Engineer: The target is a bacterial DUF2750 domain-containing protein: MPYKMNPQQFDAVLALSSADRSSHFVGKVADWGQLWGVKNDLGWLVPITPEDLEYFPVWPHPEYAQKIVDEHFPGHHAVEIALEEFLSHWLPTFEADNVKVAVFPNKEWVFWVMEPADLAQCLRDEAAQYE

The starting minibinder is: QLPPPFRYRIFPPDDSNPDRDIYFLAYRFYDDDGNLVVVDIGTYRDDDGNLVEIIYIYIYENGKDRQLQ

Predicted structure:
């Protein structure tokens, strides 16, 4: 189950800078052990920039993921990823494939870009505070 | 003339093997009635060498999402 969120929180967090949204993402994901990517019928979305940079977008809550992906990549829906799987499987795979992580895209599709290993370390450091 | 498409790929669920990726060109444009039309075109070659095409079409009529295939 995703954490409880009201409309005021939804709007306030989306209005944060990319750096502050990234910090919010790390805090929520480390606390709740869950994050959200998006899928269509065929699989997981990995957008590609004109410079051939491949990235995987992630959100701390399905309402953010779904609202934003509906506007930019319709036909996709929010799907939970367990933090433990993200750290042990997904981020190492992205690192090997040179896929970056787009942390918490906003309504304008603006996001903080992180290397998978750097994001893994941030998440592990933050999660240690809840043990 | 259509705007340049965005690119993305899809990898299969529960599979970390990128050899199974499908690459899409994603076109976005407004039609004469002001509807946002989204066309995503993916292609790949199957094991027999046949070209397989996958097309998704979405039309936002006054903000509504509508999938055609």
């Amino acid at each position: 189950m995703p954490y409880k969120m009201n409309p005021q929180q939804f709007d306030a967090v989306l209005a944060l800078s990319s750096a502050d949204r990234s910090s919010h993402f790390v805090g929520k994901v480390a606390d709740w052990g869950q994050l959200w990517g998006v899928k269509n019928d065929l699989g997981w979305l990995v957008p590609i920039t004109p410079e051939d940079l491949e990235y995987f977008p992630v959100w701390p809550h399905p309402e953010y993921a779904q609202k934003i992906v509906d506007e930019h990549f319709p036909g996709h829906h929010a799907v939970e990823i367990a933090l433990e799987e993200f750290l042990s499987h997904w981020l190492p795979t992205f690192e090997a494939d040179n896929v970056k992580v787009a942390v918490f895209p906003n309504k304008e599709w603006v996001f903080w870009v992180m290397e998978p290993a750097d994001l893994a370390q941030c998440l592990r450091d933050e999660a240690a505070q809840y043990e | 003339q259509l705007p340049p498409p965005f690119r993305y790929r899809i990898f299969p669920p529960d599979d970390s093997n990128p050899d199974r990726d499908i690459y899409f060109l994603a076109y976005r444009f407004y039609d004469d009635d002001g509807n946002l039309v989204v066309v995503d075109i993916g292609t790949y070659r199957d094991d027999d060498g046949n070209l397989v095409e996958i097309i998704y079409i979405y039309i936002y009529e006054n903000g509504k999402d509508r999938q055609l295939q």

Analyst: All structures and outcomes here are computed predictions, not measurements.

Engineer: The first round is D21R, at a binder loop residue with no lasting target contact. What happens?

Analyst: It is predicted to be damaging, and the binder can no longer be placed reliably. The contacts don't explain why.

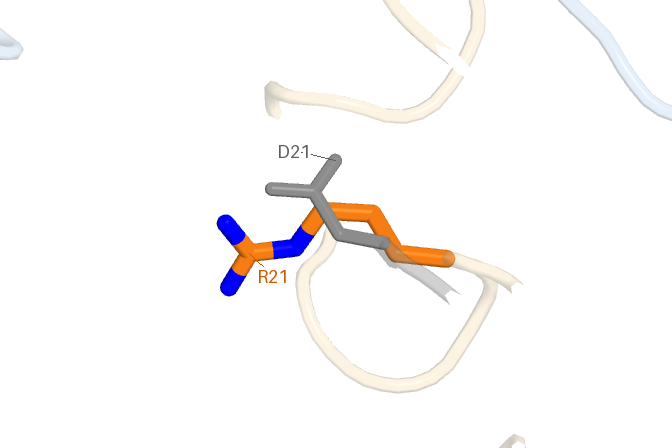
D21R overlaid on the earlier pose, with the old side chain gray and the new one orange; target residues, blue elsewhere, are too distant to appear. Each close-up shows one of several predicted models, with close polar atoms joined by dashes; only those that persist from model to model count as bonds in the text.

Engineer: Y8, in the binder's first strand, lies against target L45, P47, F73 and H76. How does Y8W fare?

Analyst: The prediction is deleterious, with no dependable binding mode. The larger indole may fit poorly among those residues.

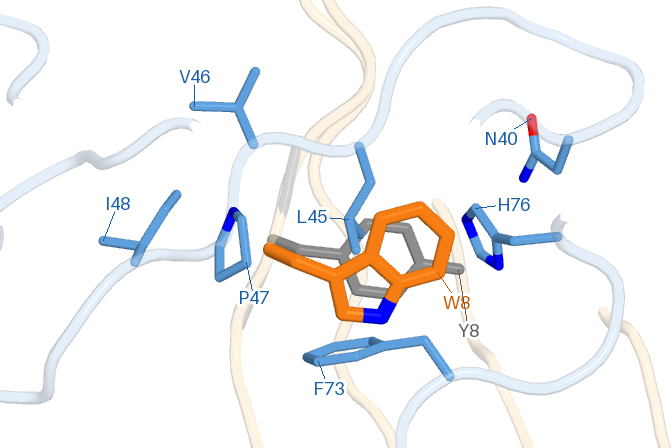
Y8W with target residues including L45, P47, F73 and H76.

Engineer: And R9I? The arginine pairs backbones with target V46, contacts I48 and forms a salt bridge with E54.

Analyst: That is predicted to be damaging. The complex becomes uncertain, probably because isoleucine, though suited to strands, cannot replace the charge pair.

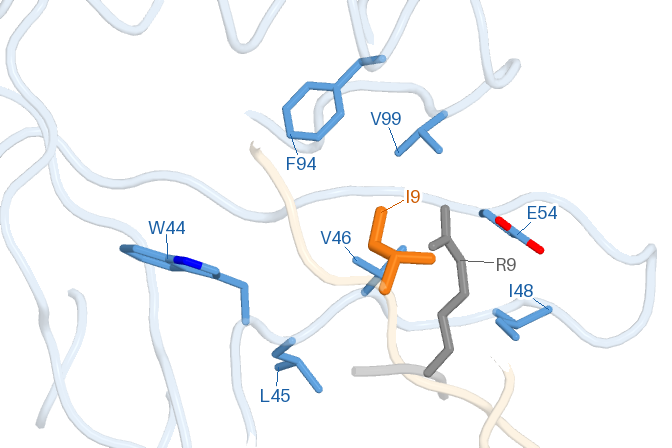
R9I overlaid on the earlier pose, near target V46, I48 and E54.

Engineer: Y23, in the binder's second strand, rests against target I48. What about Y23F?

Analyst: Removing the hydroxyl is predicted to be deleterious and leaves the binder's placement unresolved. The I48 contact alone doesn't account for that.

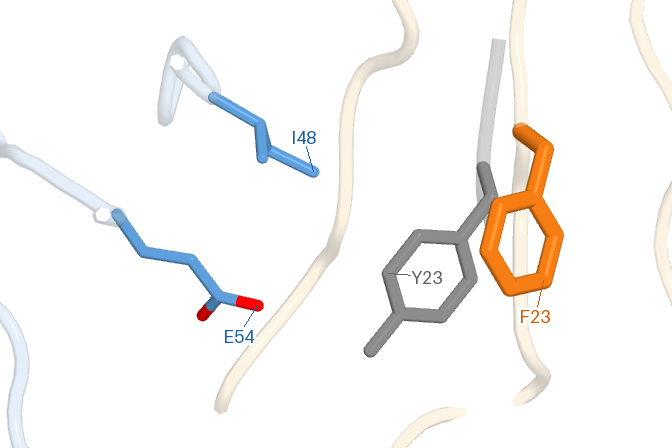
Y23F overlaid on the earlier pose, beside target I48 and E54.

Engineer: P12F changes a binder loop residue that grazes target L42 and G43. What follows?

Analyst: It is predicted to be beneficial and joins the best design so far. F12 itself only brushes L42, but binder F11 now reaches target T93, while binder P13 meets W44 and hydrogen-bonds through its backbone to H89. Binder I10 loses target N40. Replacing proline may let the neighbouring residues settle more closely.

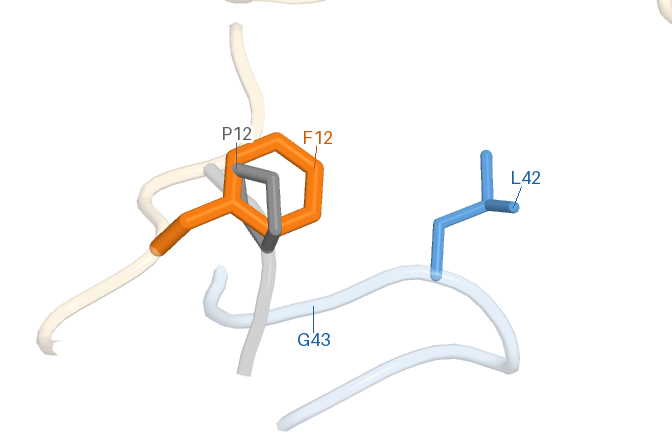
P12F beside target L42 and G43.

Engineer: With F12 in place, what does R28L do? This second-strand arginine hydrogen-bonds to the backbone of target H72.

Analyst: The change is predicted to be severely damaging. No convincing complex emerges, plausibly because leucine's side chain cannot donate that bond.

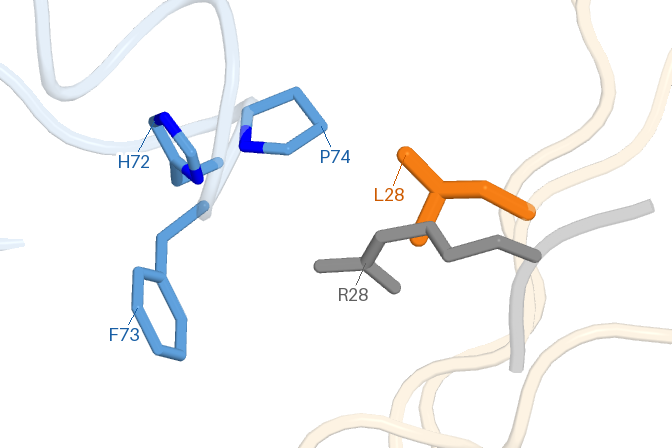
R28L with target H72, F73 and P74.

Engineer: R9Q returns to the arginine that contacts target V46, I48 and E54. How does glutamine compare?

Analyst: It is predicted to be strongly deleterious, with no reliable placement. Neither a polar nor a hydrophobic replacement serves, which suggests that arginine's charge and reach toward E54 matter.

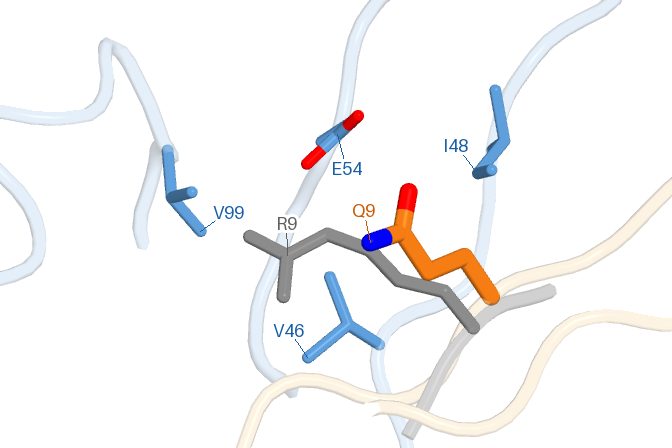
R9Q overlaid on the earlier pose, near target V46, I48 and E54.

Engineer: What about Y8T? The tyrosine now touches target L45, F73 and H76.

Analyst: Threonine is predicted to be very damaging, and the binding mode becomes unclear. It is probably too short to span this patch. With tryptophan also disfavored, the site seems selective for size and shape.

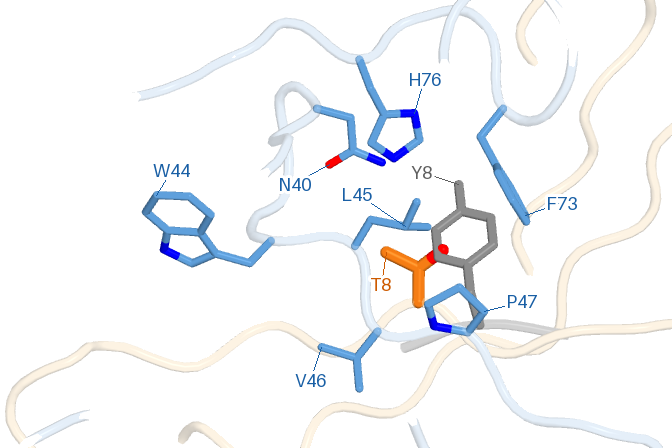
Y8T with target residues including L45, F73 and H76.

Engineer: D65, in the binder's fifth strand, has no consistent partner on the target. What comes of D65P?

Analyst: It is predicted to be highly advantageous and is carried forward with F12. P65 sits against target D70 and P74. Binder Y60 gains contact with D70 and a hydrogen bond to its backbone, and binder F6 meets target F73. Proline may help by adding a compact nonpolar surface, by removing a negative charge near D70, or both.

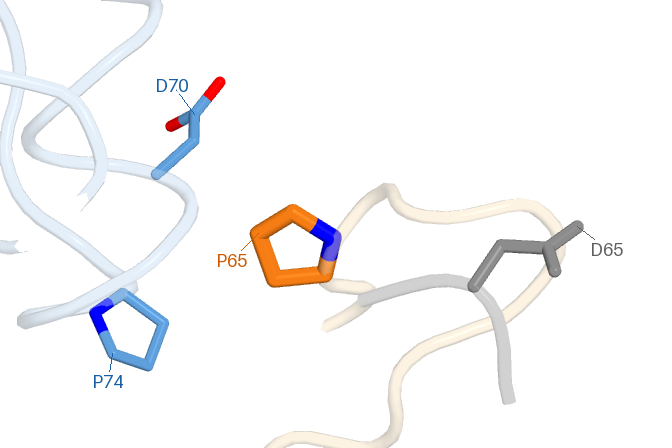
D65P beside target D70 and P74, with the old binder overlaid on the new pose.

Engineer: I54, in the binder's fourth strand, only skims target L42. How does I54F do?

Analyst: The prediction is neutral, so I54 stays. Binder F54 and I22 both settle against L42, but more contact there brings no evident gain.

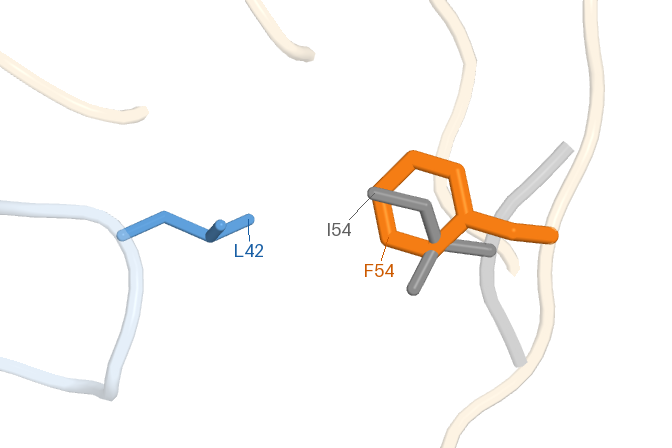
I54F beside target L42.

Engineer: Binder F11 pairs backbones with target W44 and nestles among W44, V46, W90, T93 and F94. What happens with F11E?

Analyst: Glutamate is predicted to be severely deleterious. No trustworthy arrangement remains, likely because a charge replaces an aromatic ring in a largely hydrophobic pocket.

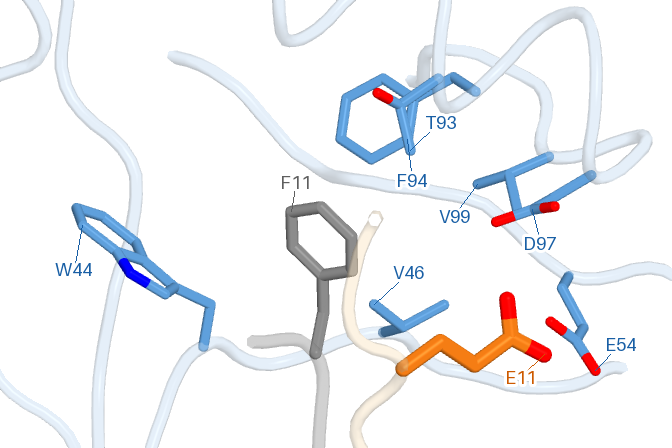
F11E overlaid on the earlier pose, near target W44, V46, T93 and F94.

Engineer: F12P restores the starting residue where phenylalanine lightly touches target L42 and G43. What is the effect?

Analyst: The reversal is predicted to be damaging, so F12 stays. Proline grazes target L42 and W44, while binder P13 loses W44, W90 and its hydrogen bond to H89. This supports the idea that position 12 acts through its neighbours.

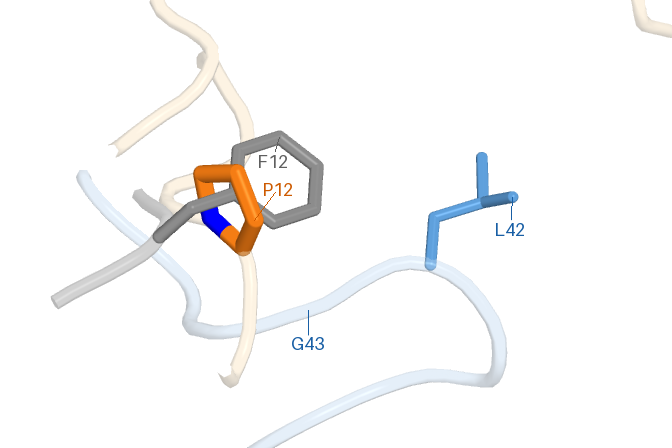
F12P beside target L42 and G43.

Engineer: F24, in the binder's second strand, leans on target L42. And F24K?

Analyst: It is predicted to be strongly damaging, leaving the binder without a clear position. Charged lysine is presumably a poor partner for that leucine.

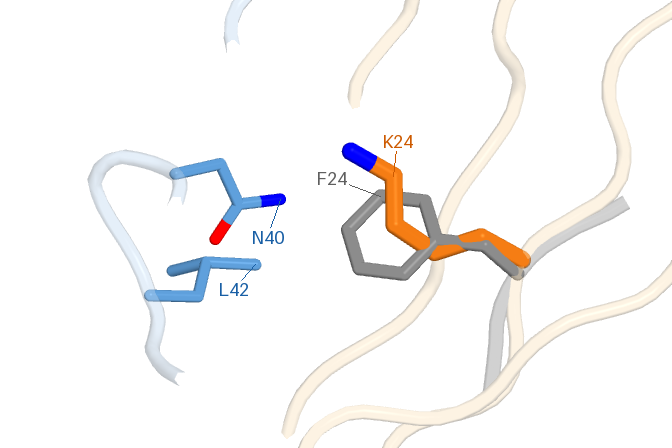
F24K with target N40 and L42.

Engineer: Y58, in the binder's fourth strand, covers target P74 and G75. How does Y58F turn out?

Analyst: It is predicted to be tolerated, with no clear gain, so Y58 remains. Phenylalanine keeps both contacts, and binder F12 moves against target L42. The ring appears to matter more than the hydroxyl here.

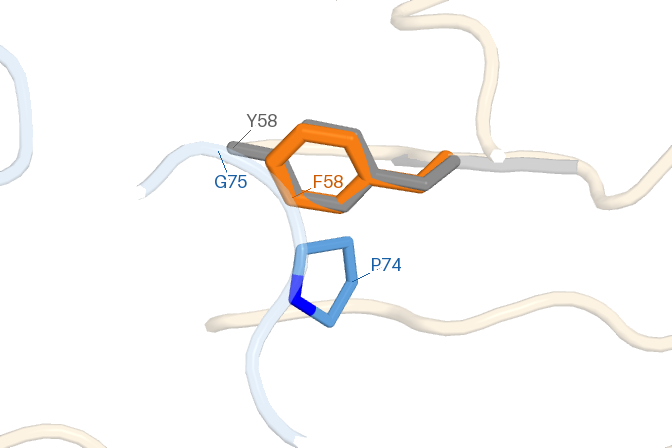
Y58F with target P74 and G75.

Engineer: What about F6R, where the first-strand phenylalanine contacts target F73?

Analyst: That is predicted to be neutral, and the best design so far keeps F6. Arginine touches target H72 and F73 and hydrogen-bonds to H72's side chain and backbone, while binder R28 gains a bond to the backbone of target E71. These polar contacts may simply offset the lost aromatic ring.

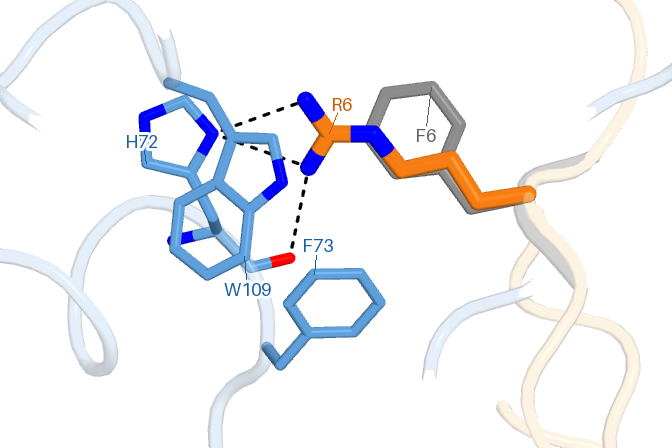
F6R with target H72, F73 and W109.

Engineer: F24S puts serine in place of the ring that meets target L42. How does it fare?

Analyst: Serine is predicted to be highly deleterious. It holds no stable target contact, although binder F12 closes on L42. Together with lysine, this suggests that position 24 needs hydrophobic bulk.

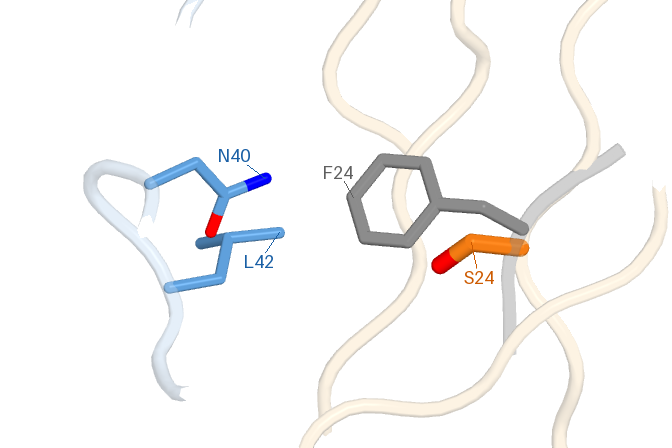
F24S with target N40 and L42.

Engineer: Which design is best overall?

Analyst: The one carrying P12F and D65P, a combination predicted to be highly advantageous over the start, with a confidently modelled interface: QLPPPFRYRIFFPDDSNPDRDIYFLAYRFYDDDGNLVVVDIGTYRDDDGNLVEIIYIYIYENGKPRQLQ

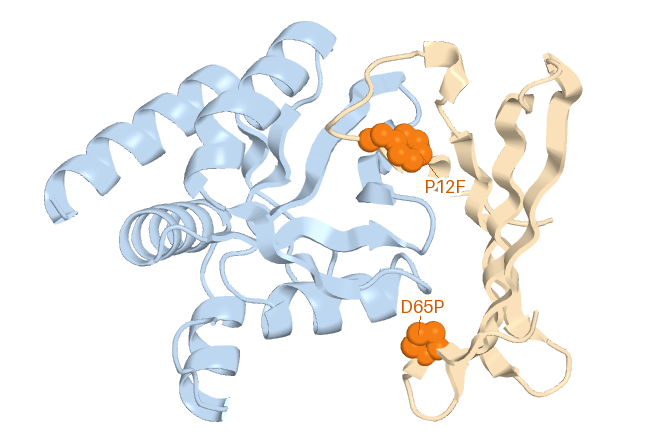
The final complex, with the target pale blue, the binder pale orange and the P12F and D65P side chains as orange spheres.

Engineer: What does this target want from a binder?

Analyst: The predictions favor a strand whose R7, R9 and F11 pair backbones with target I48, V46 and W44. Its arginines meet target D52 and E54, Y8 fits against target L45, F73 and H76, and F11 fills the hydrophobic pocket by target W90 and F94.

Around that strand, they favor phenylalanine over proline at binder position 12, tyrosine at 23, a hydrophobic ring at 24 for target L42, and arginine at 28 for the backbone of target H72. An aromatic ring at 58, along with binder Y60 and P65, covers the area around target D70 and P74. Binder positions 6, 54 and 58 allow some variation.

They argue against removing the charge at 9, resizing the tyrosine at 8, putting charge at 11 or 24, shrinking 24, dropping the hydroxyl at 23, losing the hydrogen-bond donor at 28, and placing arginine at 21.